Researcher: The target is an ArsA HSP20-like domain-containing protein from Sulfolobaceae: MPAYKDLYDLIKSVIEKEISRVEREFERLEKEIEEETKGIYSPLYSFYESEDSYYYLIDVPNIDMSTVYVKVEKHNLRIRCKDKANREYVLNLRLPEDADENSLKVTRAKWLLRISVKRKSV

The starting design is a 66-residue minibinder with three helices: SIEEEGKARVRAILRAARDASRSERRLIGIRLTVQWYRRNGIPISREEALRESADAFVEVERELAQ

Folding the sequences together gives this model.
């Protein structure tokens, strides 16, 4: 029976359980880098889920909230905004098939955008 | 430094993701670390990304355990 003996072993076990997700994240990042060479920036962002919802956290330091645009169309989530240095940030993400597009909610904590979408009912 | 700025941003996002599972926060930290390095033109291997993201992850996990 394996035992976690220190912090390294804990981190390693988490990585081993999630390796396929890590590989998918690296592939996605390669595509985002190609898009950034066109002068449009991809913000730092993350995706996670709970039993009933999906969440996106988007980091845009010095965000200009008057420029924020979020739209969902046919399971595609499009996010655009600018920061106060007038740099443009764009994300185009695929929503899961069971996401209820009418439940989309956008909130903010300082410069972080949080987008939540509920799963369609059981 | 660029590395320290990246860690600070990762920590802020991990704190905002406190309702995610521990495994999801680990993946979030790895993703953000790679995004930060590549945005700043610093090449980073898979193994380096795993090591570099660990400090911010461990720090936030300790905070959340309190």
């Amino acid at each position: 029976m394996p035992a976690y003996k220190d912090l390294y072993d804990l981190i390693k076990s988490v990585i081993e359980k999630e390796i396929s997700r890590v590989e998918r994240e690296f592939e996605r990042l390669e595509k985002e880098i190609e898009e950034e060479t066109k002068g449009i920036y991809s913000p730092l962002y993350s995706f996670y889920e709970s039993e009933d919802s999906y969440y996106y956290l988007i980091d845009v330091p010095n965000i200009d909230m008057s420029t924020v645009y979020v739209k969902v169309e046919k399971h595609n989530l499009r996010i655009r905004c600018k920061d106060k240095a007038n740099r443009e940030y764009v994300l185009n993400l695929r929503l899961p098939e069971d996401a209820d597009e009418n439940s989309l909610k956008v909130t903010r904590a300082k410069w972080l955008l949080r987008i939540s979408v509920k799963r369609k009912s059981v | 430094s660029i590395e320290e700025e990246g860690k600070a941003r990762v920590r802020a996002i991990l704190r905002a993701a406190r309702d995610a599972s521990r495994s999801e926060r680990r993946l979030i930290g790895i993703r953000l670390t790679v995004q930060w390095y590549r945005r700043n033109g610093i090449p980073i291997s898979r193994e380096e990304a795993l090591r570099e993201s660990a400090d911010a992850f461990v720090e936030v996990e300790r905070e959340l355990a309190q």

What is the site like?

Modeller: It is a stretch of strands and neighbouring loops. The target's strands offer aromatic Tyr45 and Tyr48, hydrophobic Leu57 and Leu112, polar Ser46, and charged Asp59 and Arg114. Its loops add Ser42, Leu44, Pro61 and Trp111. Every structure here is computed, and every statement about binding is a prediction from a modelled interface, not a measurement. The starting design cannot be placed reliably on the target.

Researcher: What comes of changing the binder's arginine 9 to tyrosine, glutamate 24 to asparagine and leucine 50 to tryptophan, one in each helix?

Modeller: The design ranks worse, so the start is kept. Neither has a dependable placement, which leaves no contacts to explain the difference.

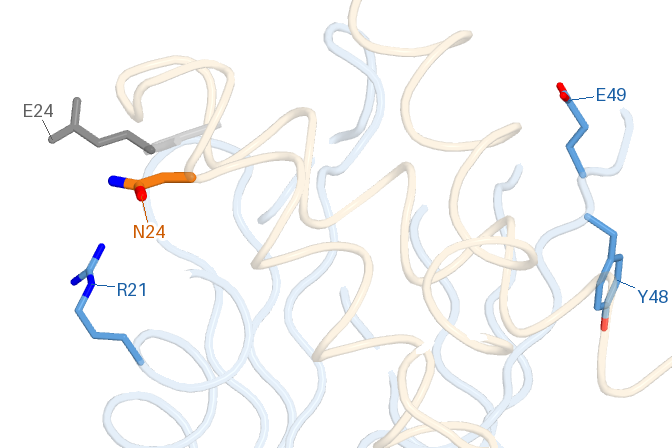
Glutamate 24 to asparagine, with the old side chain gray, the new one orange, and target Arg21, Tyr48 and Glu49 blue. Throughout, dashed lines are the polar contacts of just the one model drawn; the description keeps to bonds found in a majority of the models.

Researcher: And isoleucine 13 to glutamine, in the first helix?

Modeller: Predicted affinity rises sharply, making this the best design so far. The binder now takes a credible pose. Its Gln13 hydrogen-bonds to target Ser46 and the backbone of Leu57, and rests against Leu57 and Leu112. An isoleucine side chain cannot make such bonds, so the amide probably helps fix the helix on the strands.

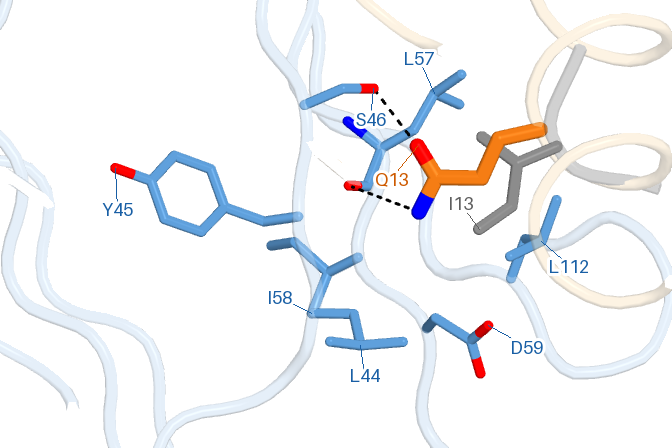
Isoleucine 13 to glutamine, with target Ser46, Leu57 and Leu112 among the surrounding residues.

Researcher: What about arginine 38 to asparagine, in the second helix?

Modeller: It ranks about the same and is not kept. Arg38 forms a salt bridge with target Glu30 and touches Ile33, whereas asparagine finds no lasting partner. The binder shifts, bringing its Leu32 onto target Ser46 and its Gln35 onto Tyr45, which may offset the loss.

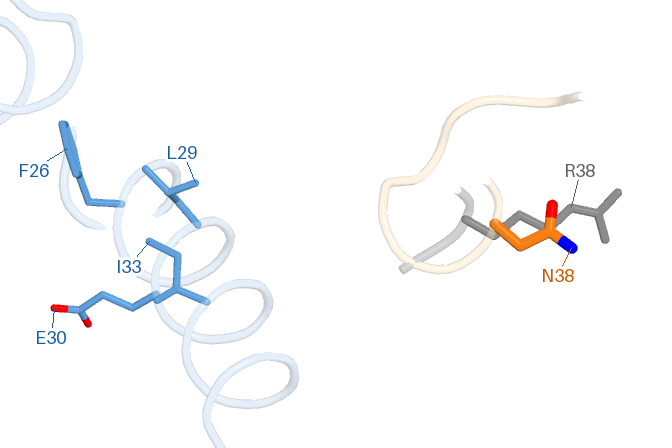
Arginine 38 to asparagine, with target Phe26, Leu29, Glu30 and Ile33.

Researcher: How does a design fare with alanine 12 to asparagine, glutamate 24 to glutamine and proline 43 to arginine?

Modeller: The modelled interface improves, and all three carry forward. Binder Glu24 has a salt bridge to target Arg21, but also lies near the like charge of Glu49. Neutral glutamine gives up that bridge, stays against target Tyr48 and hydrogen-bonds to the Glu49 backbone. Binder position 12 touches target Trp111 either way, and loop position 43 has no steady contact. Relief of repulsion is a plausible reason, though the changes are not separated.

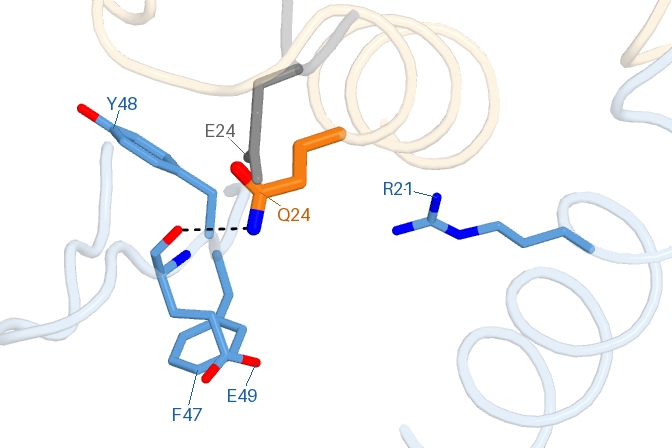
Glutamate 24 to glutamine, with target Arg21, Phe47, Tyr48 and Glu49.

Researcher: Take glutamine 24 to glutamate, isoleucine 30 to threonine and arginine 46 to leucine.

Modeller: Predicted affinity holds about level, and the changes are dropped. Position 24 keeps its bond to the target's Glu49 backbone but leaves Tyr48. Position 30 goes from packing against target Val22 to grazing Ile15. In the third helix, position 46 trades target Glu23, Phe26 and a Glu27 salt bridge for Ile19. The pose moves, and new contacts, such as binder Leu50 against target Tyr8, may compensate.

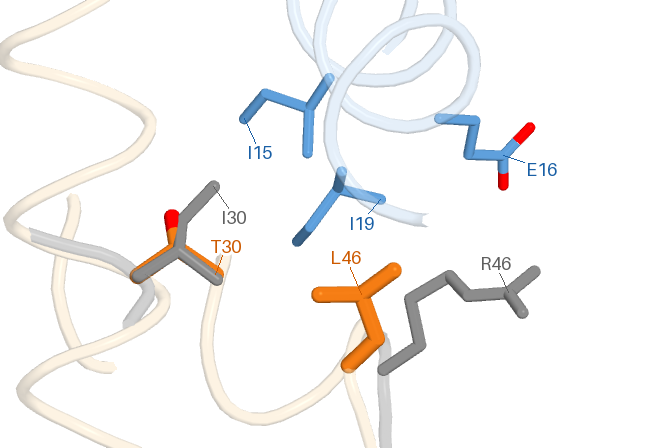
Arginine 46 to leucine and isoleucine 30 to threonine, with the old binder overlaid on the new pose and target Ile15, Glu16 and Ile19.

Researcher: What does arginine 9 to leucine do?

Modeller: The modelled interaction gets much weaker. Arg9 lies against target Leu44 and Pro61 and forms a salt bridge with Asp59. Leucine retains only Leu44, and binder Gln13 also loses its packing against target Leu57. This spot seems to need the reach and positive charge of arginine.

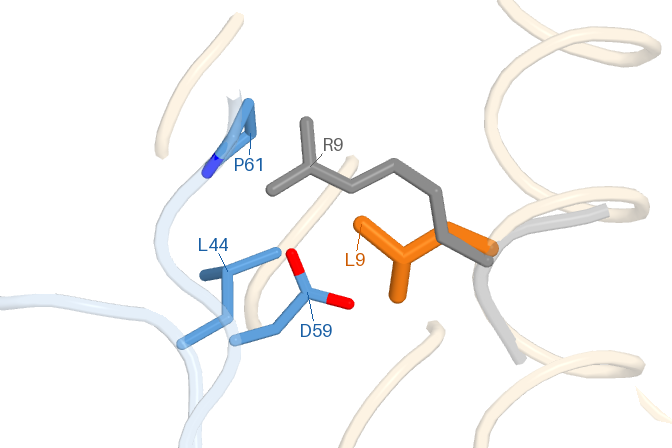
Arginine 9 to leucine, with target Leu44, Asp59 and Pro61.

Researcher: And arginine 9 to tyrosine, on its own?

Modeller: It ranks far worse, and the binder no longer has a trustworthy placement. Tyrosine is large and can hydrogen-bond, but offers no positive charge to target Asp59. Both replacements suggest that the salt bridge matters, and Arg9 stays.

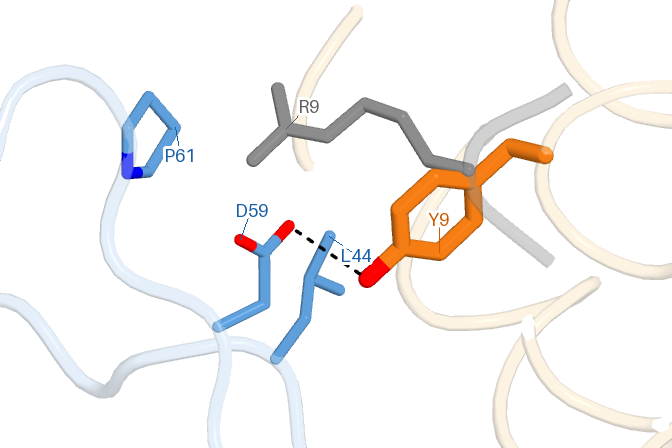
Arginine 9 to tyrosine, with target Leu44, Asp59 and Pro61.

Researcher: What about alanine 20 to isoleucine, glutamine 24 to tyrosine and arginine 46 to lysine?

Modeller: Predicted affinity falls steeply, so none is kept. Beforehand, binder Ala20 and Gln24 both touch target Tyr48, while binder Arg46 pairs with target Glu27. Afterwards the pose is too uncertain to read. Added bulk around Tyr48 could be responsible, but no single change can be blamed.

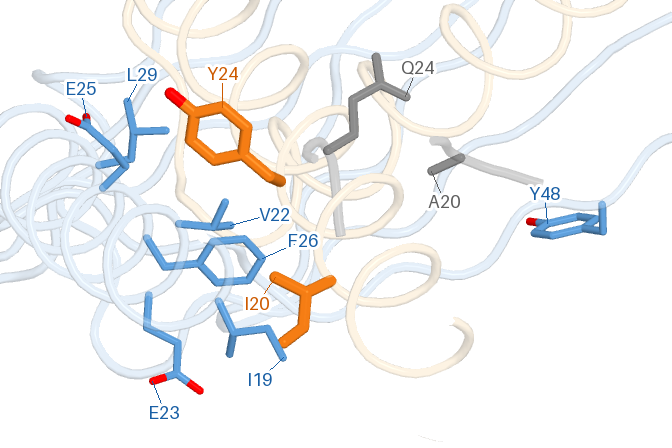
Glutamine 24 to tyrosine and alanine 20 to isoleucine, with target residues including Val22, Phe26 and Tyr48.

Researcher: What happens with asparagine 12 to alanine?

Modeller: The ranking is essentially unchanged, and Asn12 remains. Either side chain rests against target Trp111, so the amide appears dispensable. The earlier gain therefore more likely comes from binder position 24, position 43 or both.

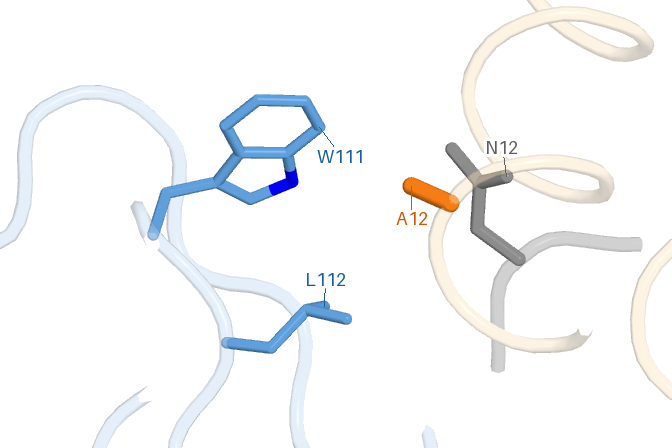
Asparagine 12 to alanine, with target Trp111 and Leu112.

Researcher: Consider leucine 32 to asparagine, arginine 39 to phenylalanine and valine 58 to glutamate.

Modeller: The modelled interface deteriorates, and the design is set aside. Position 32 exchanges packing against target Leu44 and Tyr45 for a hydrogen bond to Ser46. Phe39 still touches target Ser42 and Leu44, but lacks arginine's bond to the Ser42 backbone. Position 58 lets go of target Tyr8, and the pose shifts. Any of these losses could contribute.

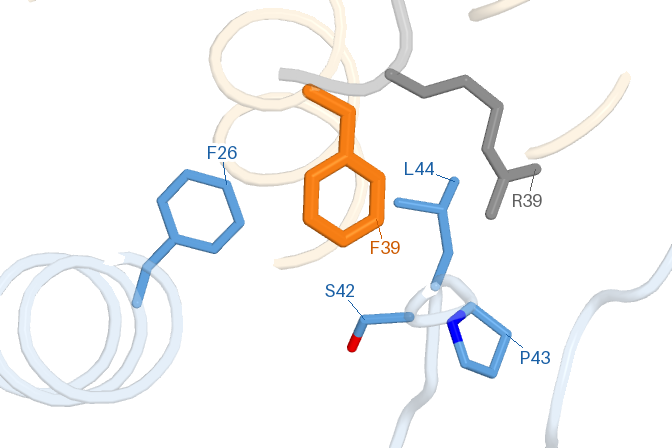
Arginine 39 to phenylalanine, with target Phe26, Ser42, Pro43 and Leu44.

Researcher: And arginine 26 to isoleucine, in the second helix?

Modeller: Predicted affinity hardly moves, so arginine stays. Arg26 touches target Ile15, while isoleucine meets Ile11 and Val14. That is a reasonable hydrophobic match, and contacts appear elsewhere too, but they bring no evident benefit.

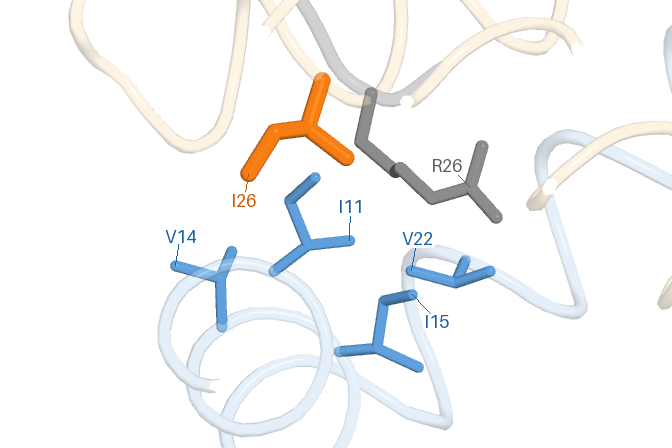
Arginine 26 to isoleucine, with target Ile11, Val14, Ile15 and Val22.

Researcher: How about leucine 32 to isoleucine with isoleucine 44 to leucine?

Modeller: The modelled interaction gets stronger, giving a new best design so far. Ile32 keeps target Leu44 and Tyr45 and adds Ser46, while the binder's own position 44, in a loop, has no stable contact either way. As the pose adjusts, binder Arg9 packs against target Asp59 and binder Gln13 regains its bond to the Leu57 backbone, though some other contacts go. Isoleucine branches nearer the backbone and may fit this strand better, but the two changes share the result.

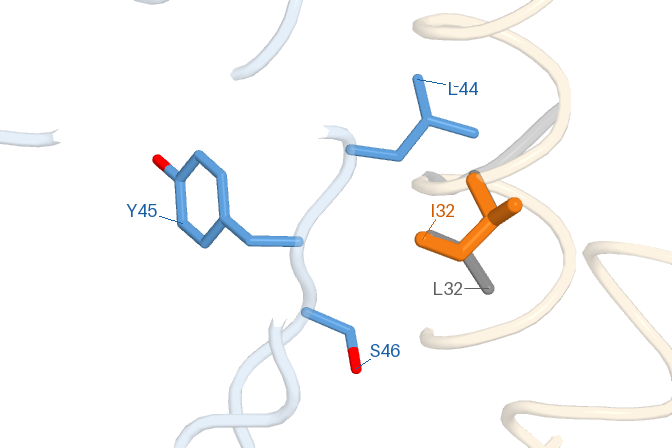
Leucine 32 to isoleucine, with the old binder overlaid on the new pose and target Leu44, Tyr45 and Ser46.

Researcher: What follows from asparagine 12 to serine, isoleucine 32 to leucine and leucine 50 to methionine?

Modeller: That design ranks worse and is not carried forward. Asn12 now lies against target Trp111 and Leu112, whereas the shorter serine only brushes Leu112. Position 32 keeps the same partners, and position 50 moves from target Ile15 to Val22. Binder Gln13 also loses its bond to the target backbone. A looser first helix is one possible explanation.

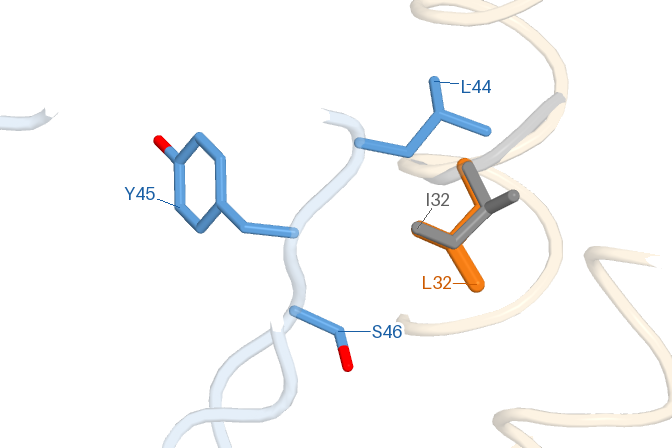
Isoleucine 32 to leucine, with the old binder overlaid on the new pose and target Leu44, Tyr45 and Ser46.

Researcher: And leucine 27 to glutamate, in the second helix?

Modeller: Predicted affinity rises, and this becomes the best design so far. Leu27 touches target Val14 and Glu18, while glutamate has no persistent partner. Binder Arg31 also loses its salt bridge to target Glu18. Since contacts are only lost, they do not explain the gain.

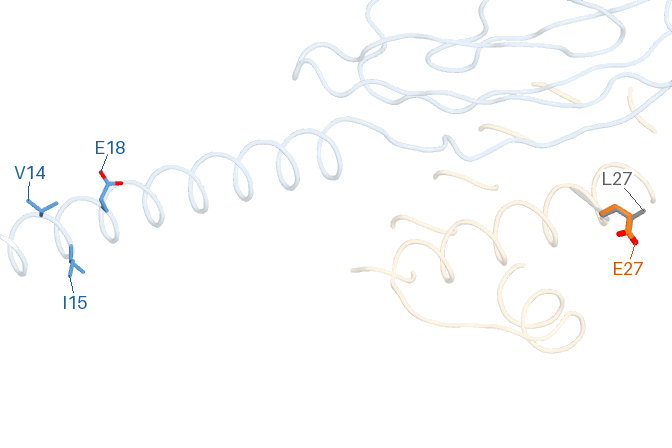
Leucine 27 to glutamate, with target Val14, Ile15 and Glu18.

Researcher: What about glutamine 24 to glutamate with isoleucine 32 to leucine?

Modeller: The modelled interaction weakens, so neither is adopted. Glu24 keeps the contacts with target Tyr48 and the Glu49 backbone, but brings negative charge near an acidic residue. Binder Leu32 and Trp36 both lose touch with target Leu44. Charge, poorer packing or both could account for it.

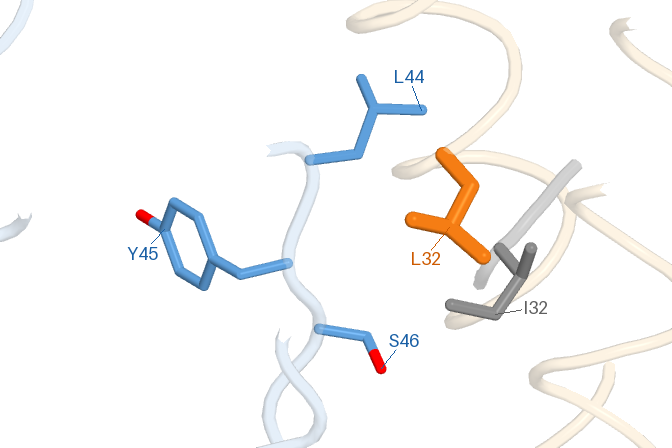
Isoleucine 32 to leucine, with target Leu44, Tyr45 and Ser46.

Researcher: And alanine 20 to phenylalanine, in the loop after the first helix?

Modeller: The modelled interface deteriorates severely, and alanine stays. Ala20 sits against target Tyr48, and phenylalanine reaches Tyr55 and Arg114 as well. However, binder Ala17 loses its packing and Asp19 its hydrogen bond with target Tyr48, while binder Asn12 leaves target Leu112. The ring seems to gain its contacts by displacing its neighbours.

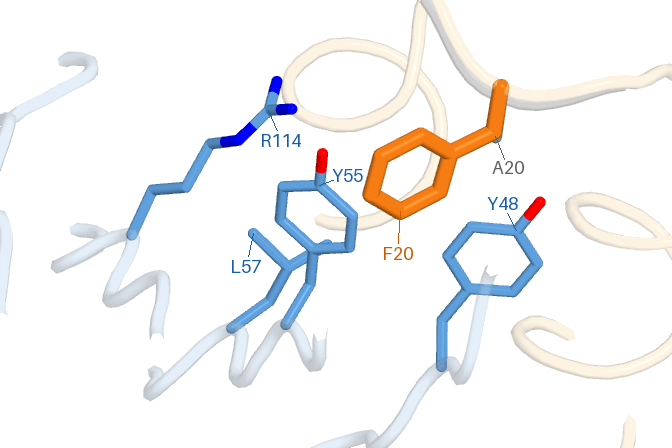
Alanine 20 to phenylalanine, with the old binder overlaid on the new pose and target Tyr48, Tyr55, Leu57 and Arg114.

Researcher: Which design is best overall?

Modeller: The one combining alanine 12 to asparagine, isoleucine 13 to glutamine, glutamate 24 to glutamine, leucine 27 to glutamate, leucine 32 to isoleucine, proline 43 to arginine and isoleucine 44 to leucine. It ranks far better than the start and has a confidently predicted interface. Its sequence is: SIEEEGKARVRNQLRAARDASRSQRREIGIRITVQWYRRNGIRLSREEALRESADAFVEVERELAQ

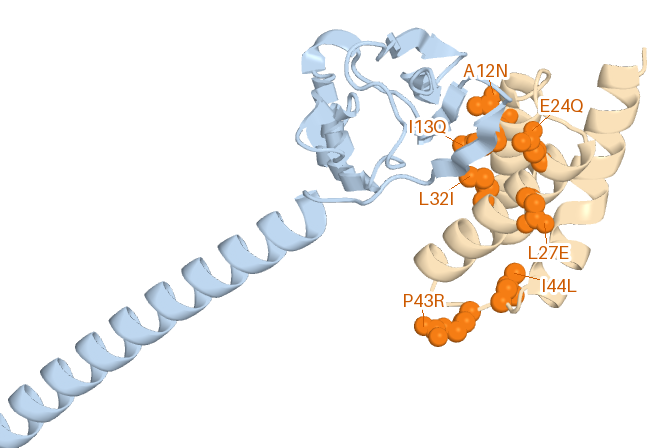
The whole final complex, with the target pale blue, the binder pale orange and side chains that differ from the start as orange spheres.

Researcher: So what does this target want from a binder?

Modeller: In the first helix, the predictions most clearly favor arginine at 9, pairing with target Asp59, and glutamine at 13, bonding to target Ser46 and the Leu57 backbone. Around target Tyr48 they favor a small residue at 20 and, less certainly, neutral glutamine at 24. Binder Ala16, Ala17 and Asp19 complete that patch, with Asp19 linking target Tyr48 and Arg114, though these positions are never varied.

In the second helix, binder Ile28, Arg31, Ile32, Gln35, Trp36 and Arg39 cover the target from Ser42 to Tyr48, mixing packing with hydrogen bonds to its backbone. The predictions lean toward isoleucine at 32, always changed alongside other residues, and prefer glutamate to leucine at 27 for unclear reasons. They argue against removing the charge at 9, returning to hydrophobic isoleucine at 13, or adding bulk at 20, even when the larger side chain touches more of the target.